# Nanobody variants against adenosylcobinamide kinase

Our target is adenosylcobinamide kinase from Bacillaceae: MARIIFISGGVRSGKSRLAEKLAIDRAYYHGKHLHYIATAQPSDKEMMLRIQHHQKQRQESGKKWMTWEQPRKVHQLATHFSSNDIILLDCLTTLLNNEFFYENRWSDYEFQQQIYANLVQGIKELSSKVDTLILVSNEIFHDVISDEPLVLVYGKMLGRLHQKIVKLADEAYLVDAGCLIQMKGGEEYERLNGRWNRL

The starting nanobody, numbered sequentially along its chain, is: QLQLVESGGGLVQPGGSLRLSCEASGFIDNIIFTNWYRQAPGKQRELVAFITSNGKINYADSVKGRFTISRDNAKNTVYLQMNSLRPEDTAIYYCVTLQHTERGMVHYWGKGTPVTVSS

Predicted complex (target, then binder):
């Protein structure tokens, strides 16, 4: 049965590096092939440097990654995968940005619902094909309060997507100060005492 | 922290042109989009145009064909070229960004730049 693992954290929390390590460890223990779905587009110098940094980290891992550059419509990759595969999708935030802003329909409620539904269904399709789907996203922490319509709509869409993904996920982690904090799918043992207090 | 400074506003006759600038400084990483808003005296704020980090552009119907938004990444500046100005374009124009930060999503406003279109 396929597993969904959700990893969230703030900018520069280390969430991508820790997600890659988690993927590598699971692939080693289960004898699975590693796949990386890159949703980022090189749109400026900062983004290009971030893409290059992650590529270098994957090369230095010593594990063979198959990289898929797929800014939108990630469900189209599903036919390329099987239960022998582990997918790391980095990241949901960028995927939402790419899908939502592809057309000039951001204020259309039916469009908003269609984008949300398509993203959720695409994630379900990918997860149904593989051993493990690992999803990385930026943590919101709290609702955005604004009278600016675009900010409100975007914040609500991302928040709704995160809530749905956590509901679907078998495991969920928050990355804080370079540490994984297990938020879902753990044992009854209190994990907060060990990792949370290291902050 | 991200800081936004607008410039380029002023007084202009109907049919004239102005170019507004919004320069971003500080921690400019992970900007999702940059907007131009305007607010006329006694009116609600109106979204005029936005540009996303991936370069997708959108305009309010009231300004399509007259206004052009653009971005210069080397200068961290977003521009609003306003042509064929009308008295109803009179407003304070604000630059607004939404950014992912270490602490979540935060939006920032500039102080605004006034535009007056009158004969």
């Amino acid at each position: 049965m396929a597993r969904i693992i959700f990893i969230s954290g703030g900018v520069r929390s280390g969430k991508s590096r820790l997600a890659e390590k988690l993927a590598i460890d699971r692939a080693y223990y289960h004898g699975k092939h590693l796949h990386y779905i890159a949703t980022a587009q090189p749109s400026d110098k900062e983004m290009m440097l971030r893409i290059q940094h992650h590529q270098k980290q994957r090369q230095e891992s010593g594990k063979k990654w198959m990289t898929w550059e797929q800014p939108r419509k990630v469900h189209q990759l599903a036919t390329h995968f099987s239960s022998n595969d582990i997918i790391l999708l980095d990241c949901l935030t960028t995927l939402l940005n790419n899908e939502f802003f592809y057309e000039n329909r951001w204020s259309d409620y039916e469009f908003q619902q269609q984008i949300y539904a398509n993203l959720v269904q695409g994630i379900k399709e990918l997860s149904s094909k593989v051993d493990t789907l690992i999803l990385v996203s930026n943590e919101i922490f709290h609702d955005v309060i604004s009278d600016e319509p675009l900010v409100l709509v975007y914040g609500k869409m991302l928040g709704r997507l995160h809530q749905k993904i956590v509901k679907l996920a078998d495991e969920a982690y928050l990355v804080d100060a370079g540490c994984l904090i297990q938020m879902k799918g753990g044992e009854e043992y209190e994990r907060l005492n060990g990792r949370w207090n290291r902050l | 922290q991200l800081q936004l400074v607008e410039s380029g506003g002023g007084l202009v006759q109907p049919g004239g042109s102005l170019r507004l600038s919004c320069e971003a400084s500080g921690f400019i990483d992970n900007i999702i989009f940059t907007n131009w808003y305007r607010q006329a005296p006694g009116k609600q704020r109106e979204l005029v145009a936005f540009i996303t980090s991936n370069g997708k552009i959108n305009y309010a119907d009231s300004v399509k064909g007259r206004f052009t938004i653009s971005r210069d990444n080397a200068k961290n500046t977003v521009y609003l070229q306003m042509n064929s100005l009308r008295p109803e374009d009179t407003a304070i124009y604000y630059c607004v960004t939404l950014q992912h930060t270490e602490r979540g999503m935060v939006h920032y406003w500039g102080k605004g730049t006034p535009v007056t279109v009158s004969s």

Every structure and outcome here comes from predicting the complex and assessing its interface by computer, not from measurement.

1. We begin with M105Y in the binder's CDR3, and the modelled interaction gets far weaker. The methionine lies against target I140, V144, Y154 and L158, whereas the tyrosine mutant cannot be placed reliably. This hydrophobic patch probably suits a flexible chain better than a rigid ring with a polar tip. The starting design remains the parent, the one we build on.

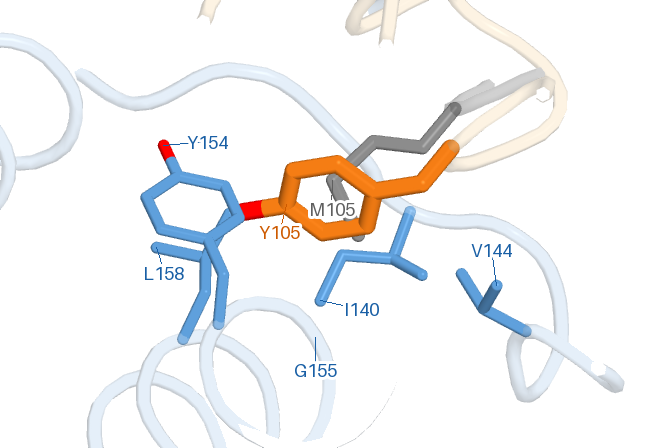
M105Y laid onto the parent's pose, with the old side chain gray, the new one orange, and target I140, V144, Y154 and L158 blue. Here and below, any dashes link polar atoms that lie close in one sampled model; the description keeps to bonds found in a majority of the models.

2. T52P, in CDR2, outperforms the parent in silico. Both side chains rest on target F101, but with proline, binder K56 trades its packing on F101 for a backbone-to-backbone hydrogen bond. Binder R45 gains a salt bridge to target E148, which binder H107 now also touches, while binder F33 and Y37 lose contact with target Y154 and P149, respectively. Proline may steady the loop in a useful shape. We carry it forward.

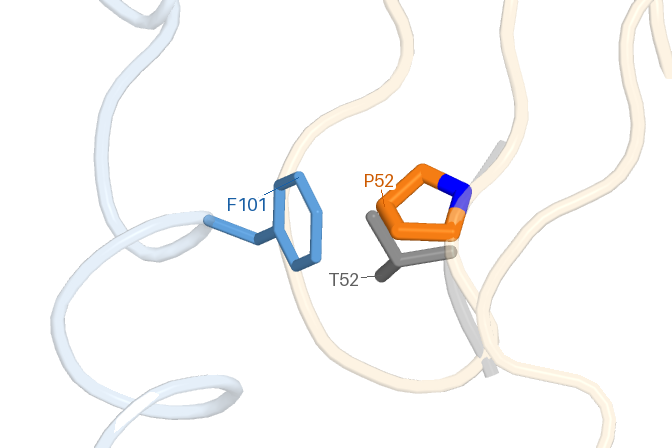
T52P beside target F101.

3. With H100F in CDR3, the modelled interaction is about unchanged. Phenylalanine keeps the contacts with target T93 and N138, gives up histidine's hydrogen bond to Y154 and reaches L158, while binder F33 regains target Y154. The added packing may offset the lost bond. We keep histidine.

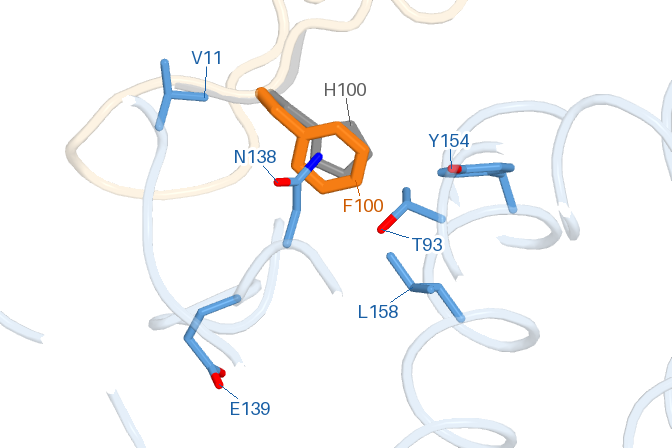
H100F among target T93, N138, Y154 and L158.

4. The CDR1 mutant N35Y underperforms in silico. In this parent, asparagine only grazes target L150. Tyrosine leans on target V151, and binder F33 again meets target Y154. Those gains do not explain the loss, and the swap is dropped.

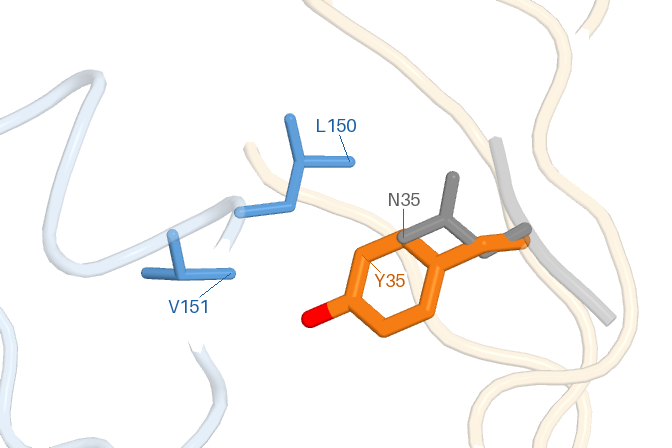
N35Y near target L150 and V151.

5. F33W, also in CDR1, makes the modelled interaction weaker. Phenylalanine sits among target F101, L150 and V151, and tryptophan keeps these neighbours while adding Y154. The larger ring may fit less comfortably even though it reaches further. The parent stands.

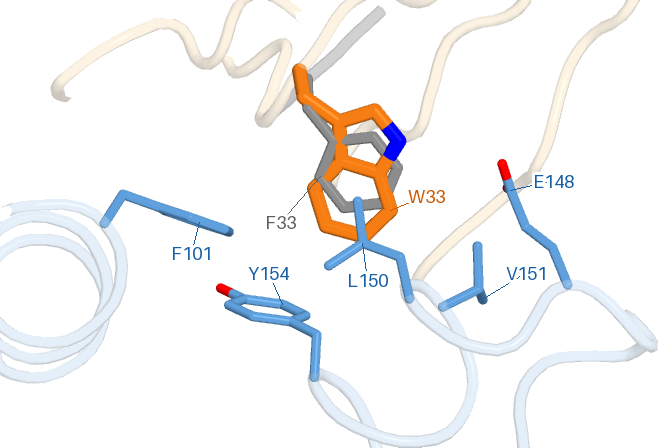
F33W with target F101, L150, V151 and Y154.

6. Back in CDR3, H100W underperforms the parent in silico. Tryptophan retains target T93 and N138 and extends to I140 and L158, and binder N73 gains a hydrogen bond to the backbone of target S43. The bond to target Y154 disappears, but phenylalanine lost that too at no clear cost, so bulk is the likelier problem. Histidine stays.

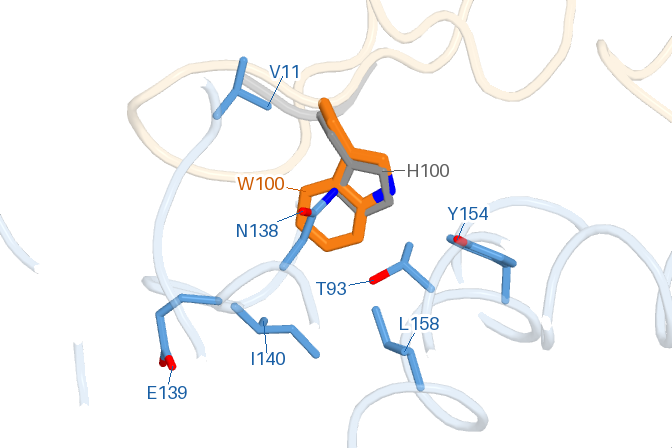
H100W among target T93, N138, I140, Y154 and L158.

7. P52W in CDR2 leaves the modelled interaction much weaker. Proline sits against target F101, and with tryptophan the prediction finds no dependable arrangement. Since threonine and proline are both accommodated, this position seems to have room only for something compact. We retain proline.

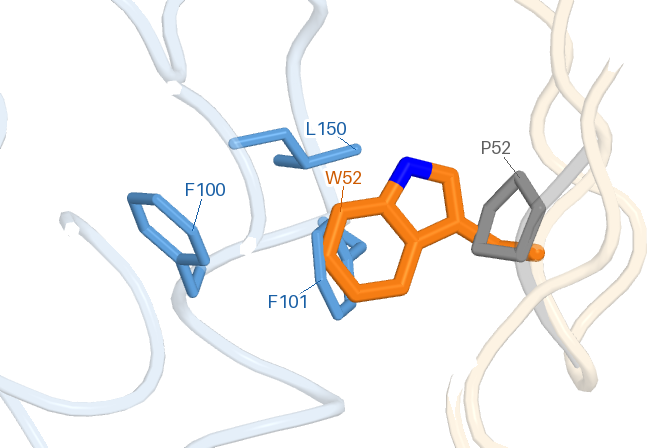
P52W laid onto the parent's pose, near target F100, F101 and L150.

8. The CDR3 swap R103S performs on a par with the parent in silico. Arginine and serine alike only skim target I140, F141 and H142, which suggests that the long, charged side chain contributes little here. The swap is not kept.

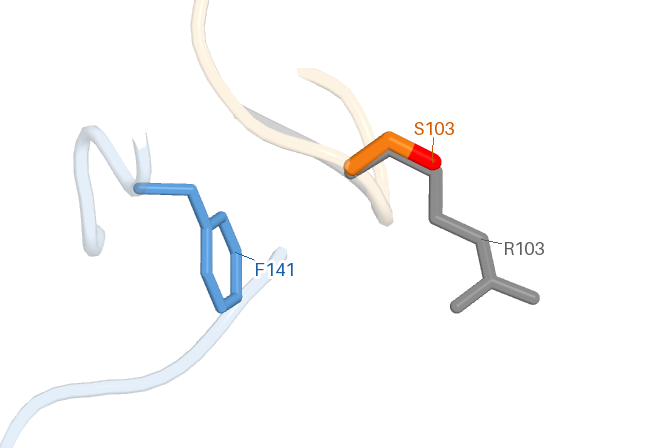
R103S beside target F141.

9. Next door, G104R underperforms by a wide margin in silico. Glycine makes glancing contact with target E139, I140 and F141, and the arginine mutant has no trustworthy placement. A positive charge might seem suited to E139, but there may simply be no space for a side chain. Glycine stays.

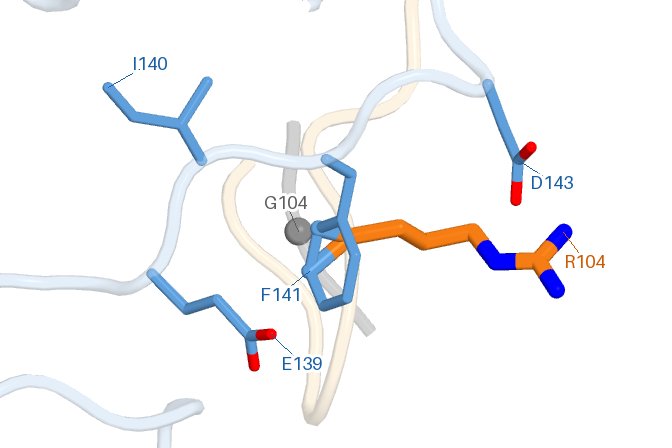
G104R with target E139, I140, F141 and D143.

10. With G104V at the same position, the modelled interaction gets far weaker. Glycine's light touch on target E139 to F141 again gives way to an uncertain complex. Since a long charged residue and a short hydrophobic one fare alike, the loop probably needs glycine's small size or backbone freedom. The parent is unchanged.

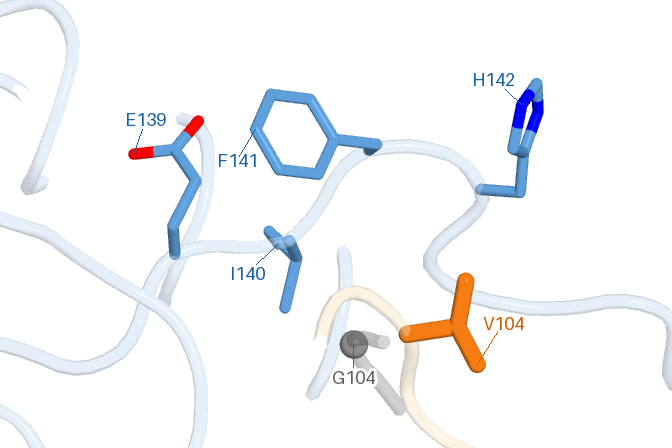
G104V with target E139, I140, F141 and H142.

11. F33Y in CDR1 underperforms sharply in silico. It adds only a hydroxyl to the ring that contacts target F101, L150 and V151, yet no convincing binding mode emerges. Burying a polar group among those nonpolar side chains is a plausible cost. We keep phenylalanine.

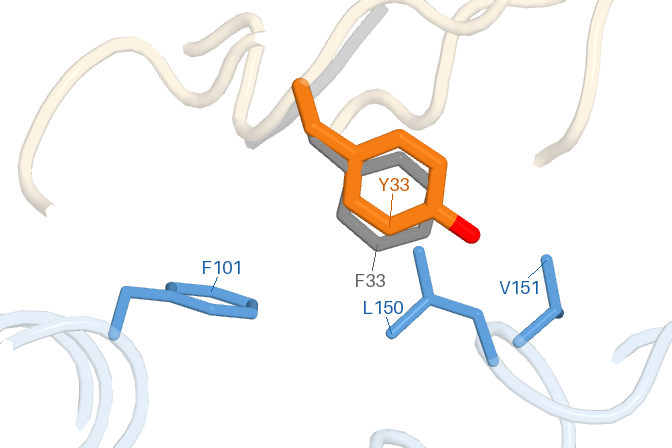
F33Y laid onto the parent's pose, among target F101, L150 and V151.

12. With V106A in CDR3, the modelled interaction gets stronger. Neither valine nor alanine touches the target consistently, so the contacts offer no explanation, though an indirect effect on loop shape is possible. This mutant, which also carries T52P, becomes the parent.

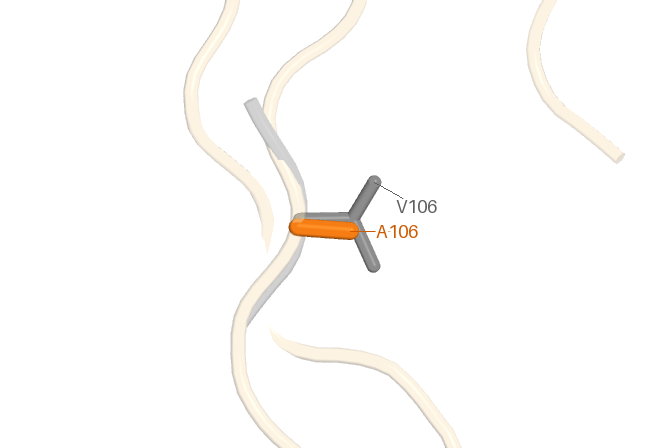
V106A, with no target residue close enough to be drawn.

13. The neighbouring swap H107L outperforms that parent in silico. Histidine at this stage merely brushes target I145 and S146. Leucine settles against target V151, and binder F33 recovers its contact with target Y154. A nonpolar side chain probably matches the valine's surface better. Leucine joins the parent.

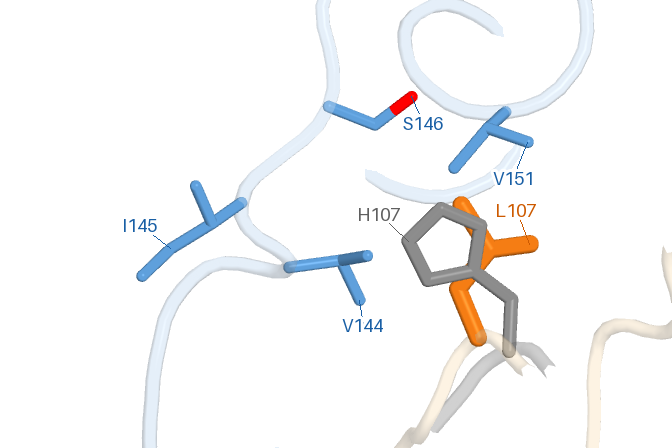
H107L near target V144, I145, S146 and V151.

14. N30G in CDR1 leaves the modelled interaction much as it was. Asparagine lies against target V11, which glycine scarcely reaches, so that side-chain contact appears dispensable. The parent keeps asparagine.

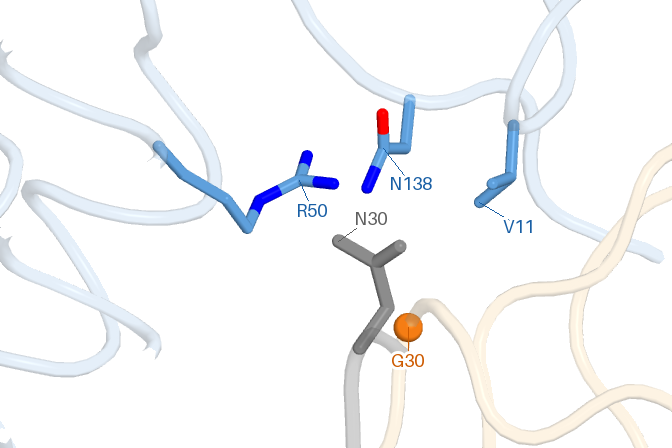
N30G with target V11, R50 and N138.

15. For the CDR1 mutant F33R, the modelled interaction becomes much weaker. Phenylalanine now contacts target F101, L150, V151 and Y154, while arginine yields no reliable complex. Together with the tryptophan and tyrosine results, this suggests a site that disfavors extra bulk and tolerates a polar or charged tip even less. Phenylalanine remains.

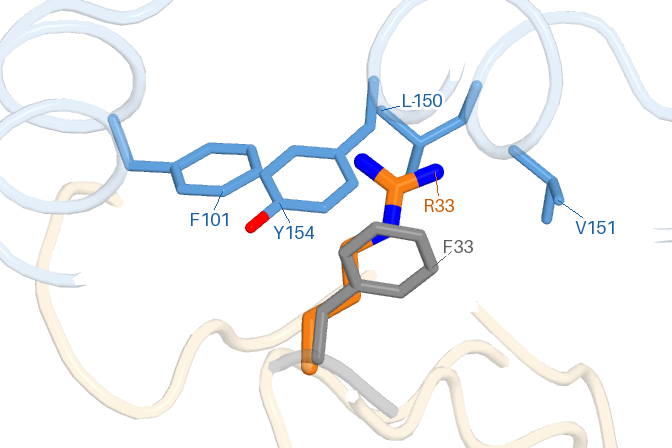
F33R laid onto the parent's pose, among target F101, L150, V151 and Y154.

16. E102P, in CDR3, roughly matches the parent in silico. The glutamate forms a salt bridge with target R12 in the starting design, but in this parent it only skirts G10, V11, R12 and F141. Proline rests on target V11 without a clear benefit, and we leave it aside.

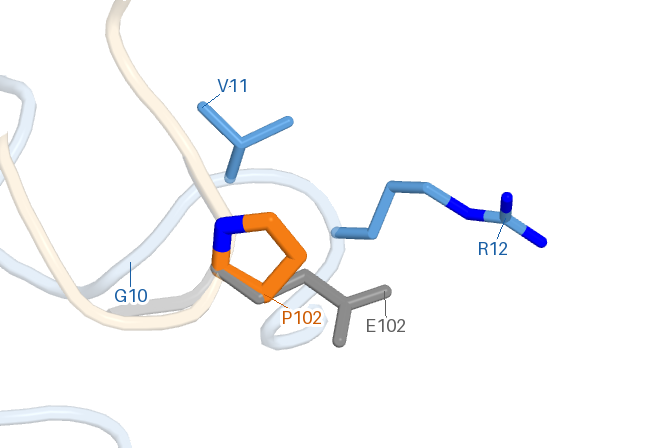
E102P beside target G10, V11 and R12.

17. I32L in CDR1 underperforms heavily in silico. Both isomers contact target Y154, but with leucine, binder L98 loses its own contact with that tyrosine. Moving the side chain's branch point may disturb the packing around the ring, although this hardly accounts for so large a drop. Isoleucine stays.

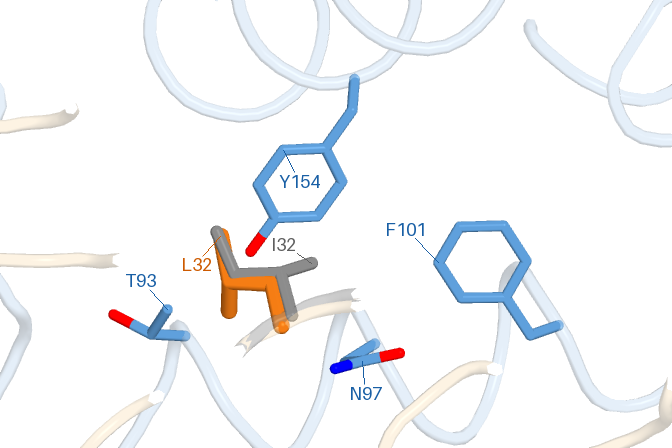
I32L with target T93, N97, F101 and Y154.

The best design overall is T52P/V106A/H107L, which far outperforms the start in silico and has a confidently predicted interface: QLQLVESGGGLVQPGGSLRLSCEASGFIDNIIFTNWYRQAPGKQRELVAFIPSNGKINYADSVKGRFTISRDNAKNTVYLQMNSLRPEDTAIYYCVTLQHTERGMALYWGKGTPVTVSS

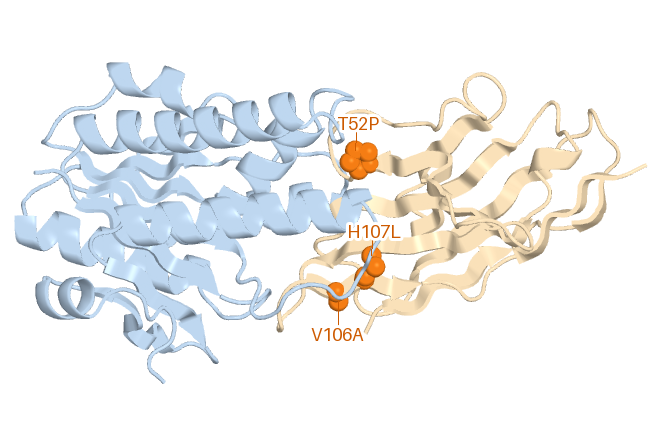
The whole final complex, with the target pale blue, the binder pale orange and the T52P/V106A/H107L side chains as orange spheres.

So what does this target want? The predictions favor closely fitted nonpolar side chains over its hydrophobic surface. On the binder, that means F33 against target F101, L150, V151 and Y154, I32 against Y154, a flexible M105 against I140, V144 and Y154, and L107 against V151. They also favor compact residues in the binder's loops: proline at 52 beside target F101, glycine at 104 and alanine at 106.

Polar contacts surround this core in the final model. Binder R45 forms salt bridges with target D147 and E148, and binder Y37 and N58 hydrogen-bond to target E148 and N104, respectively. Backbone bonds join binder K56 to target F101 and binder T101 to target V11. No swap tests these binder positions directly.

The predictions leave some freedom at binder positions 30, 102 and 103, and accept histidine or phenylalanine at 100. They argue against tryptophan at 33, 52 or 100, tyrosine at 35 or 105, a polar or charged group at 33, replacing glycine at 104, and even the conservative change to leucine at 32.